Nanobody substitutions against a DUF4060 family protein

Our target is a DUF4060 family protein: MRLIIRGEVTPTERIAINEALEAHKKKYNRTGIIVSHKIKIGKNIYPVEIENCRKSYMVTLRNKRQRL

We start from this nanobody, numbered sequentially along its chain: QGQLVESGGGLVQPGGSLRLSCADAGSISDYYAMGWYRQAPGKERELVARIYSDGSTYYADFVKGRFTISRDNAKSTLYLQMNSLKPEDTAMYYCAKILRHYDEPSKIYWGQGTRVTVSA

Folding the sequences together gives this model.
């Protein structure tokens, strides 16, 4: 299962994304389910959308201009 | 909210083109994304293309530049221009409108689908 990340990510952001991805996998394992997770990256909170796309998980880190 | 109605599917030869339309009778100002999904017999539904509320797009790898998603806000209509069609593109194509929900599944509104058949 591949991981597709939409957006540029730092190592710290990647760690937070991987934690959200693992939590998502435990709860949701069907295509077409999209969940917006609130992820703390540094001092800011961002929405991160995770979706199972059959052969991949797609993770969208909303652009940092749309902080929560 | 609202109804999504797809059209533009049909039978086409390999290498041909189709333009799918998805009319959205409901309000769309609060959506996270709209997109096209497809489902071939015996397979799971899969994402083809998506356009987000900020105008950015995503295309699945198998599209390889052959399809273009667009939206006409004045007509409340989502489009998928499909060029260079291949037999493996044969599927039911569904329009989707996605509303963001935090920490729970997003609400997704689906159309009824329009069939695309690519065969010699």
């Amino acid at each position: 299962m591949r991981l597709i990340i939409r957006g540029e990510v730092t190592p710290t952001e990647r760690i937070a994304i991987n934690e959200a991805l693992e939590a998502h996998k435990k709860k949701y394992n069907r295509t077409g389910i999209i969940v917006s997770h609130k992820i703390k990256i540094g001092k800011n909170i961002y929405p991160v959308e995770i979706e199972n796309c059959r052969k991949s998980y797609m993770v969208t880190l909303r652009n940092k201009r749309q902080r929560l | 909210q609202g109804q999504l109605v797809e059209s533009g599917g049909g039978l086409v030869q390999p290498g041909g083109s189709l333009r799918l339309s998805c009319a959205d009778a409901g309000s769309i100002s609060d959506y996270y994304a709209m997109g096209w999904y497809r489902q071939a017999p015996g397979k799971e539904r899969e994402l083809v293309a998506r356009i987000y509320s900020d105008g950015s797009t995503y295309y699945a790898d198998f599209v390889k530049g052959r399809f273009t998603i667009s939206r006409d806000n004045a007509k409340s209509t989502l489009y998928l221009q499909m060029n260079s069609l291949k037999p493996e593109d044969t599927a039911m194509y569904y329009c989707a409108k996605i509303l963001r929900h935090y920490d729970e599944p997003s609400k997704i509104y689906w159309g009824q689908g329009t069939r695309v058949t690519v065969s010699a």

Every structure and outcome here reflects how a prediction model sees the interface, and none is a laboratory measurement.

The first mutant changes two residues in the binder's CDR2 loop, Tyr52 to His and Asp54 to Thr. Tyr52 rests against target Arg6, and Asp54 forms a salt bridge with target Arg62. The mutant scores far below the template, our best design so far. It has no reliable placement on the target, so we cannot tell which substitution is responsible.

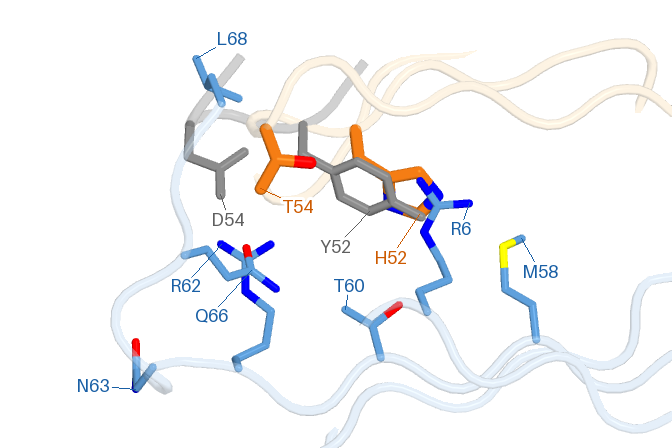
Tyr52 to His and Asp54 to Thr near target Arg6 and Arg62, with old side chains gray, new ones orange and target residues blue. Here and below, any dashes link polar atoms that lie close in one sampled model; only those that persist from model to model count as bonds in the text.

Next we pair Tyr52 to Arg, beside target Arg6, with Tyr102 to Trp in CDR3, where the tyrosine touches target Ser36, Lys38 and Leu68. Predicted binding is essentially unchanged, and we keep the template. Arg52 still lies against Arg6 despite their like charges, and Trp102 covers target Ser36, His37, Lys38 and Pro47. Framework bonds to target Glu51 and Arg54 disappear, so gains and losses may cancel.

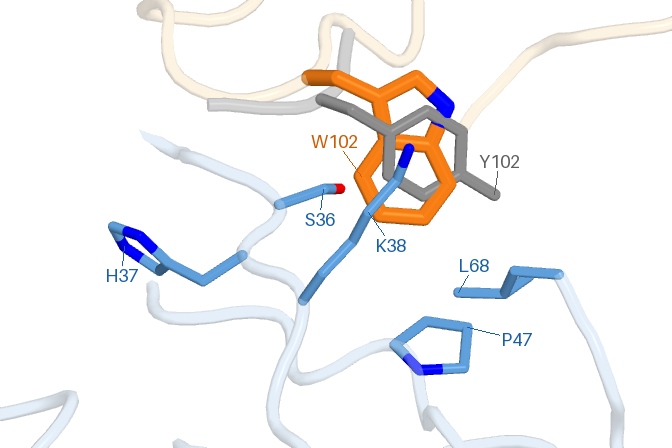
Tyr102 to Trp beside target Ser36, His37, Lys38 and Pro47.

Now take Tyr52 to Pro alone, again replacing the ring that meets target Arg6. Predicted binding is reduced, and the binder's position becomes uncertain. Tyrosine and arginine both reach Arg6, whereas proline may be too short and may also distort the loop.

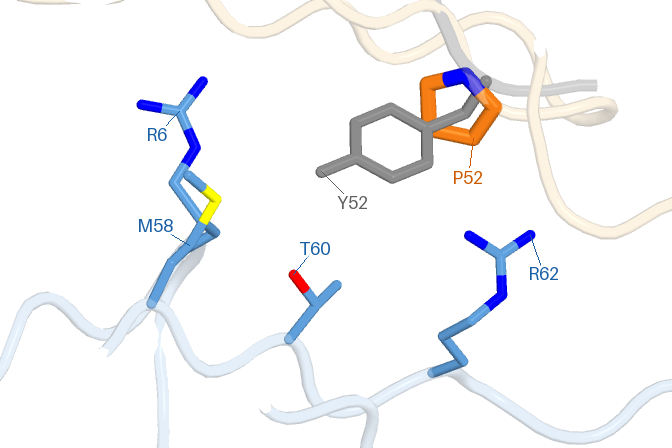
Tyr52 to Pro near target Arg6, Met58 and Thr60.

In CDR3, we change Ile98 to Phe and Arg100 to Thr. Ile98 touches target Ile34, while Arg100 lies against target Ser36 and forms a salt bridge with Glu49, close to Arg62. The modelled interface deteriorates, leaving no dependable structure. Crowding by the new ring or loss of the charge pair could be the cause.

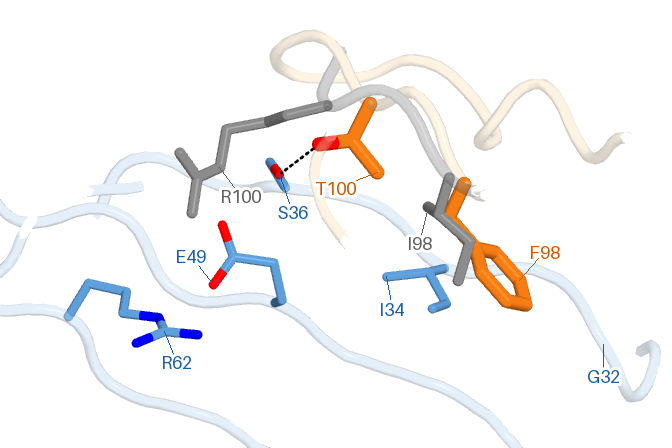
Ile98 to Phe and Arg100 to Thr near target Ile34, Ser36 and Glu49.

What about Arg100 to Tyr by itself, exchanging that partner of target Glu49 for an aromatic ring? This is predicted to diminish binding sharply, and the model cannot place the binder with confidence. Together with the previous mutant, it suggests that this template relies on a positive charge near Glu49.

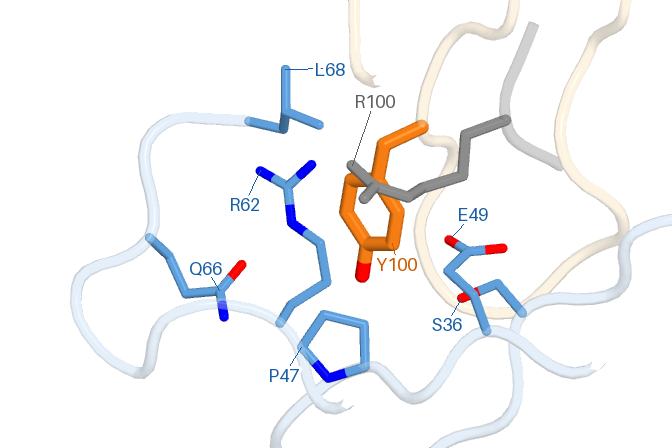
Arg100 to Tyr near target Ser36, Glu49 and Arg62.

We move to CDR1 for Tyr32 to Arg, where the tyrosine leans on target Glu49 and Arg62. The modelled interface improves greatly, and this mutant becomes the template. Arg32 forms a salt bridge with Glu49 and still touches Arg62, despite their shared charge. The binder shifts: its Arg100 gives up Glu49, its Ser106 gains hydrogen bonds to that glutamate, and its His101 gains a backbone hydrogen bond to Arg62. Position 32 may simply be a better place from which to offer Glu49 a positive charge.

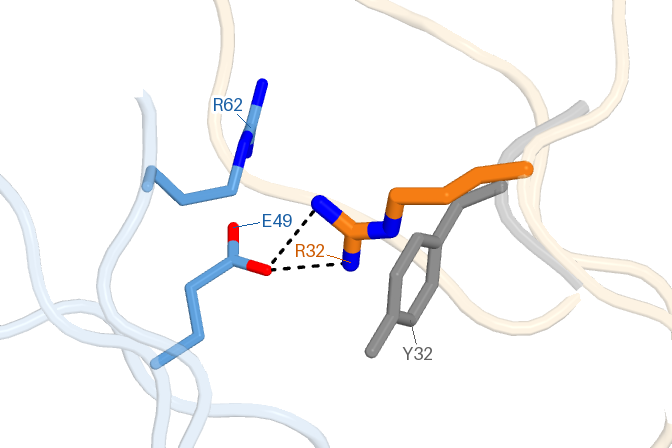
Tyr32 to Arg beside target Glu49 and Arg62, with the old binder laid onto the new pose.

Back in CDR3, we try Asp103 to Tyr and Glu104 to Gly. In this template Asp103 has no consistent partner, and Glu104 only grazes target Arg62. Predicted binding is improved, and both substitutions carry forward. The binder shifts again, and its Ser106 loses hydrogen bonds to target Glu49 and Arg62. Tyr103 now lies against target His37, Lys38 and Pro47, while Gly104 bonds backbone to backbone with target Ser36. The ring probably adds packing while flexible glycine lets the loop meet the target strand, though this mutant cannot separate the two effects.

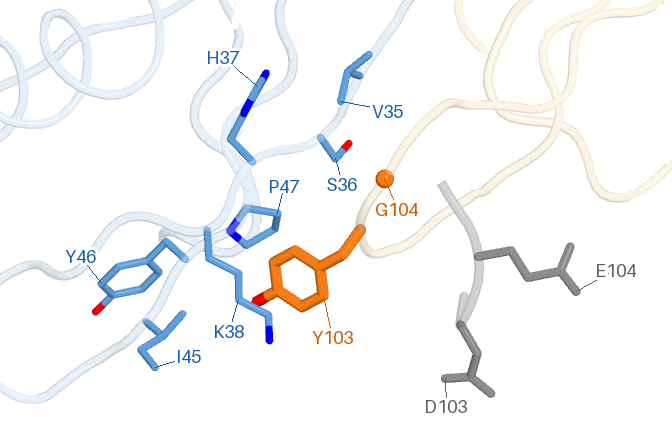
Asp103 to Tyr and Glu104 to Gly near target Ser36, His37, Lys38 and Pro47, with the old binder laid onto the new pose.

Further along the loop come Ser106 to Gly and Ile108 to Pro. Both old residues touch target Ile34, and the serine hydrogen-bonds to its backbone through both main chain and side chain. The mutant scores far below the template, with no trustworthy pose. Loosening one backbone position while constraining another may disrupt the pairing with Ile34.

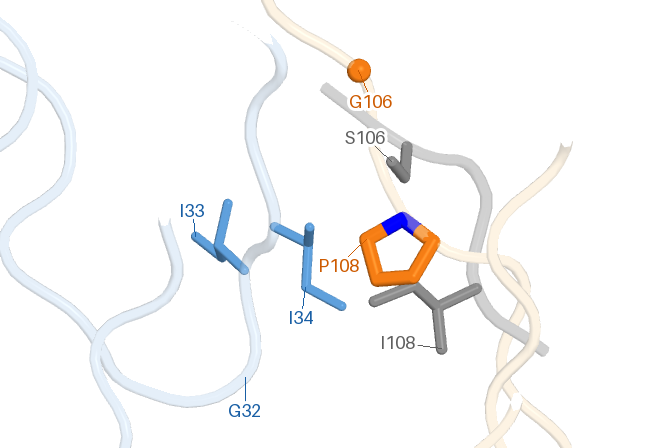
Ser106 to Gly and Ile108 to Pro near target Gly32, Ile33 and Ile34.

We then combine Arg50 to Glu with Arg100 to Gly. Arg50, in CDR2, forms a salt bridge with target Glu51, while Arg100 now just sits near target Arg62. Predicted binding is greatly reduced, and no clear arrangement emerges. Repulsion between Glu50 and target Glu51 is a plausible cause, although the glycine may contribute.

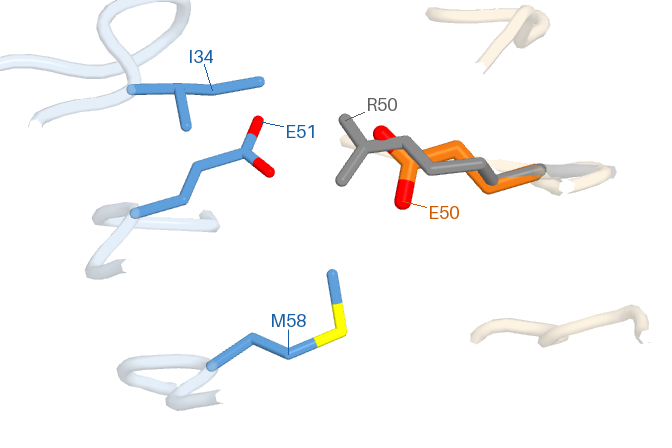
Arg50 to Glu near target Ile34, Glu51 and Met58, with the mutant laid onto the template's pose.

Consider Tyr103 to Asn with Ser106 to Thr. The tyrosine covers target His37, Lys38 and Pro47, and the serine bonds to target Ile34. Here the modelled interface deteriorates. Thr106 preserves the serine's contacts, but Asn103 reaches only Lys38, so the missing ring is the likelier explanation.

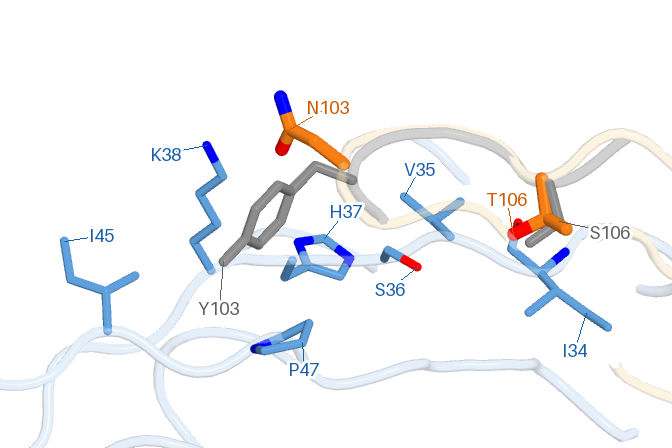
Tyr103 to Asn and Ser106 to Thr near target Ile34, His37, Lys38 and Pro47.

Arg50 to Leu replaces the partner of target Glu51 with a neutral, hydrophobic side chain. It is predicted to diminish binding severely, and the pose is unresolved. Since leucine brings no negative charge, losing the salt bridge may be damaging even without repulsion.

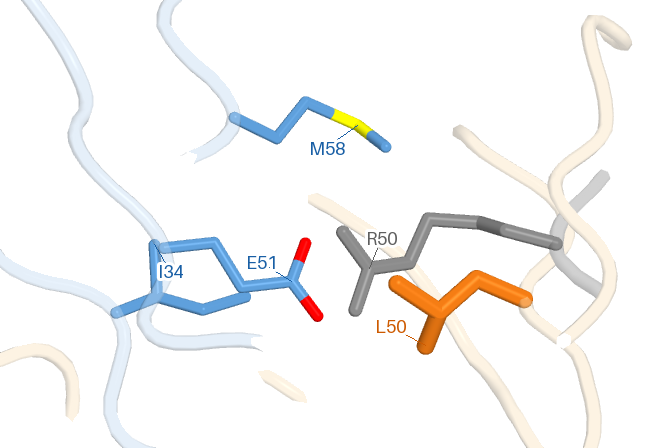
Arg50 to Leu near target Ile34, Glu51 and Met58.

Ser106 to Trp puts a large ring where the small serine bonds to target Ile34. The mutant scores about level with the template and is not kept. Trp106 loses the side-chain bond to Ile34 but retains the backbone one, touches target Val35 and Glu49 as well, and hydrogen-bonds to target Ser36. These additions may compensate for the missing hydroxyl.

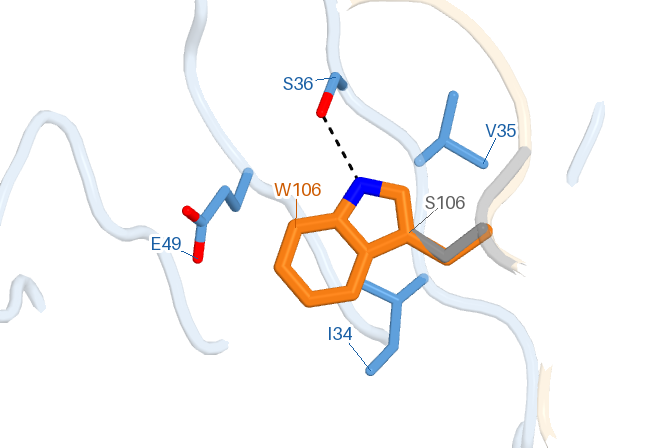
Ser106 to Trp beside target Ile34, Val35, Ser36 and Glu49.

Ser106 to Ile gives the same neighbor of target Ile34 a branched hydrocarbon. Predicted binding is about unchanged, so serine stays. Ile106 keeps the backbone bond and nestles against target Ile34, Ser36 and Glu49. The main chain appears to matter more here than the side chain.

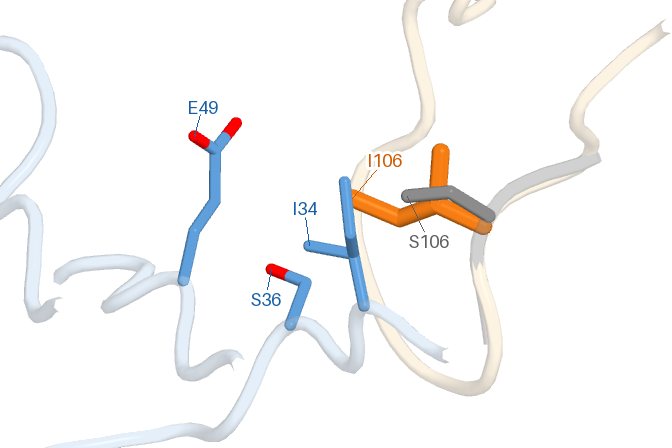
Ser106 to Ile beside target Ile34, Ser36 and Glu49.

Now we make Arg50 to Gly and Tyr103 to Val, changing the partner of target Glu51 and the ring over target His37, Lys38 and Pro47. The modelled interface deteriorates badly, with no convincing placement. Both side chains shrink where other mutants suggest that reach matters, so both may contribute.

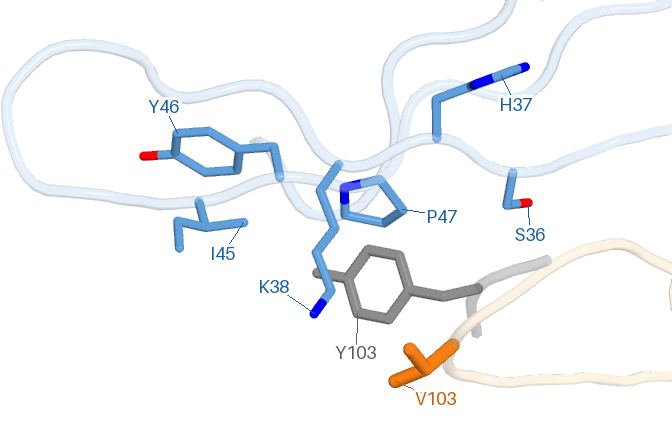
Tyr103 to Val near target His37, Lys38 and Pro47, with the mutant laid onto the template's pose.

Next come His101 to Tyr and Tyr102 to Asn in CDR3. His101 makes a backbone hydrogen bond to target Arg62, and Tyr102 now only brushes target Ser36 and Pro47. The pair is predicted to boost binding and enters the template. Tyr101 keeps the backbone bond and adds both packing and hydrogen bonds with target Ser36 and Glu49, while binder Tyr103 gains contact with target Tyr46. Asn102 hardly touches the target, which points toward Tyr101, although neither substitution is tested alone.

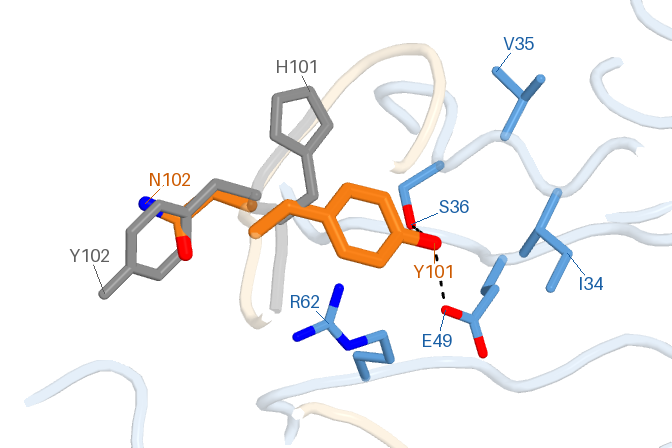
His101 to Tyr and Tyr102 to Asn near target Ser36, Glu49 and Arg62.

Tyr103 to Asp restores the starting residue where the ring now spans target His37, Lys38, Tyr46 and Pro47. This mutant scores far below the template. Asp103 gains a salt bridge with Lys38, but the packing goes, and binder Tyr101 loses its bonds to target Ser36 and Arg62. A charge pair apparently cannot replace broad aromatic contact here.

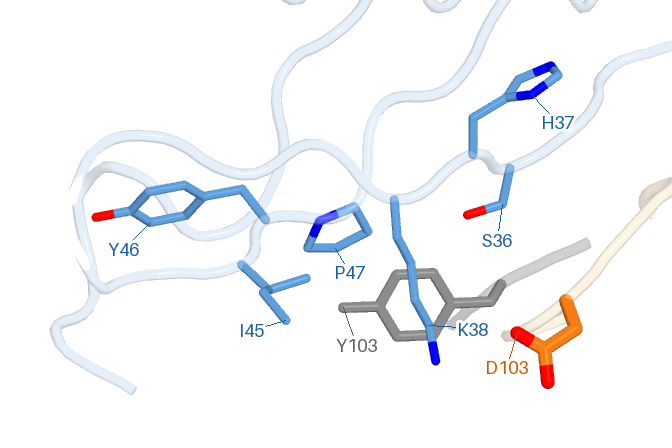
Tyr103 to Asp beside target His37, Lys38, Tyr46 and Pro47.

Gly104 to Glu and Ser106 to Pro alter the residues whose backbones pair with target Ser36 and Ile34. Predicted binding is sharply reduced. Glu104 hydrogen-bonds to Ser36 and forms a salt bridge with target Lys38, and Pro106 touches target Ile34 and Glu49, yet both backbone pairings vanish. Their loss probably outweighs the new contacts, and proline has no amide hydrogen to offer a strand.

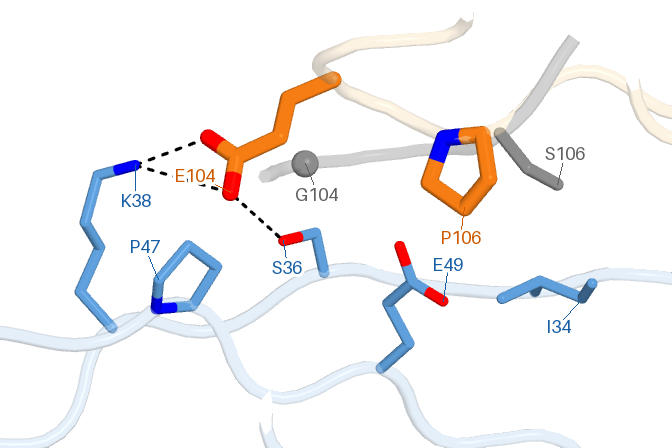
Gly104 to Glu and Ser106 to Pro near target Ile34, Ser36 and Lys38, with the old binder laid onto the new pose.

In CDR2, Tyr58 to Asn replaces a ring resting on target Ile4 and Met58. The modelled interface deteriorates markedly. Asn58 touches target Arg6 and Met58 but misses Ile4, suggesting that a small polar side chain covers this hydrophobic patch poorly.

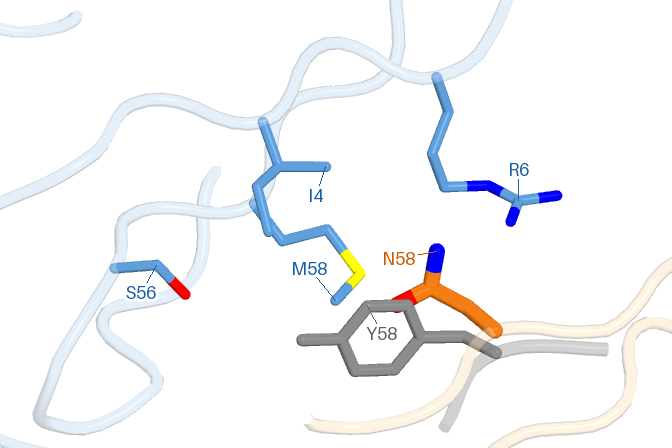
Tyr58 to Asn near target Ile4, Arg6 and Met58.

The best design overall carries Tyr32 to Arg, His101 to Tyr, Tyr102 to Asn, Asp103 to Tyr and Glu104 to Gly. It scores far above the start, and its interface is predicted with confidence.

Here is its sequence: QGQLVESGGGLVQPGGSLRLSCADAGSISDYRAMGWYRQAPGKERELVARIYSDGSTYYADFVKGRFTISRDNAKSTLYLQMNSLKPEDTAMYYCAKILRYNYGPSKIYWGQGTRVTVSA

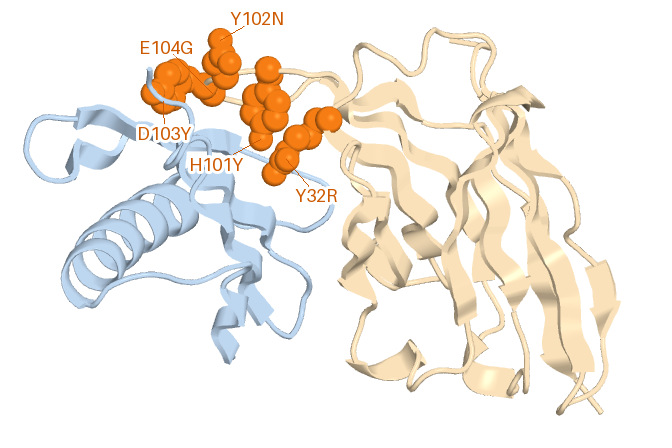
The final complex, with the target pale blue, the binder pale orange and side chains that differ from the start as orange spheres.

So what does this target want from a binder? The predictions favor arginines at binder positions 32 and 50, facing target Glu49 and Glu51. They favor tyrosines at 58, over target Ile4 and Met58, at 103, across target His37, Lys38, Tyr46 and Pro47, and probably at 101, beside target Ser36 and Glu49. They also favor a CDR3 backbone that pairs with target Ile34 and Ser36, with glycine at 104 and room for serine, isoleucine or tryptophan at 106. Position 52 seems to need a side chain long enough to lie against target Arg6.

By the same predictions, we should avoid removing binder Arg50, shrinking the rings at 58 and 103, putting proline into these contact segments, or trading packing and backbone bonds for a salt bridge to target Lys38.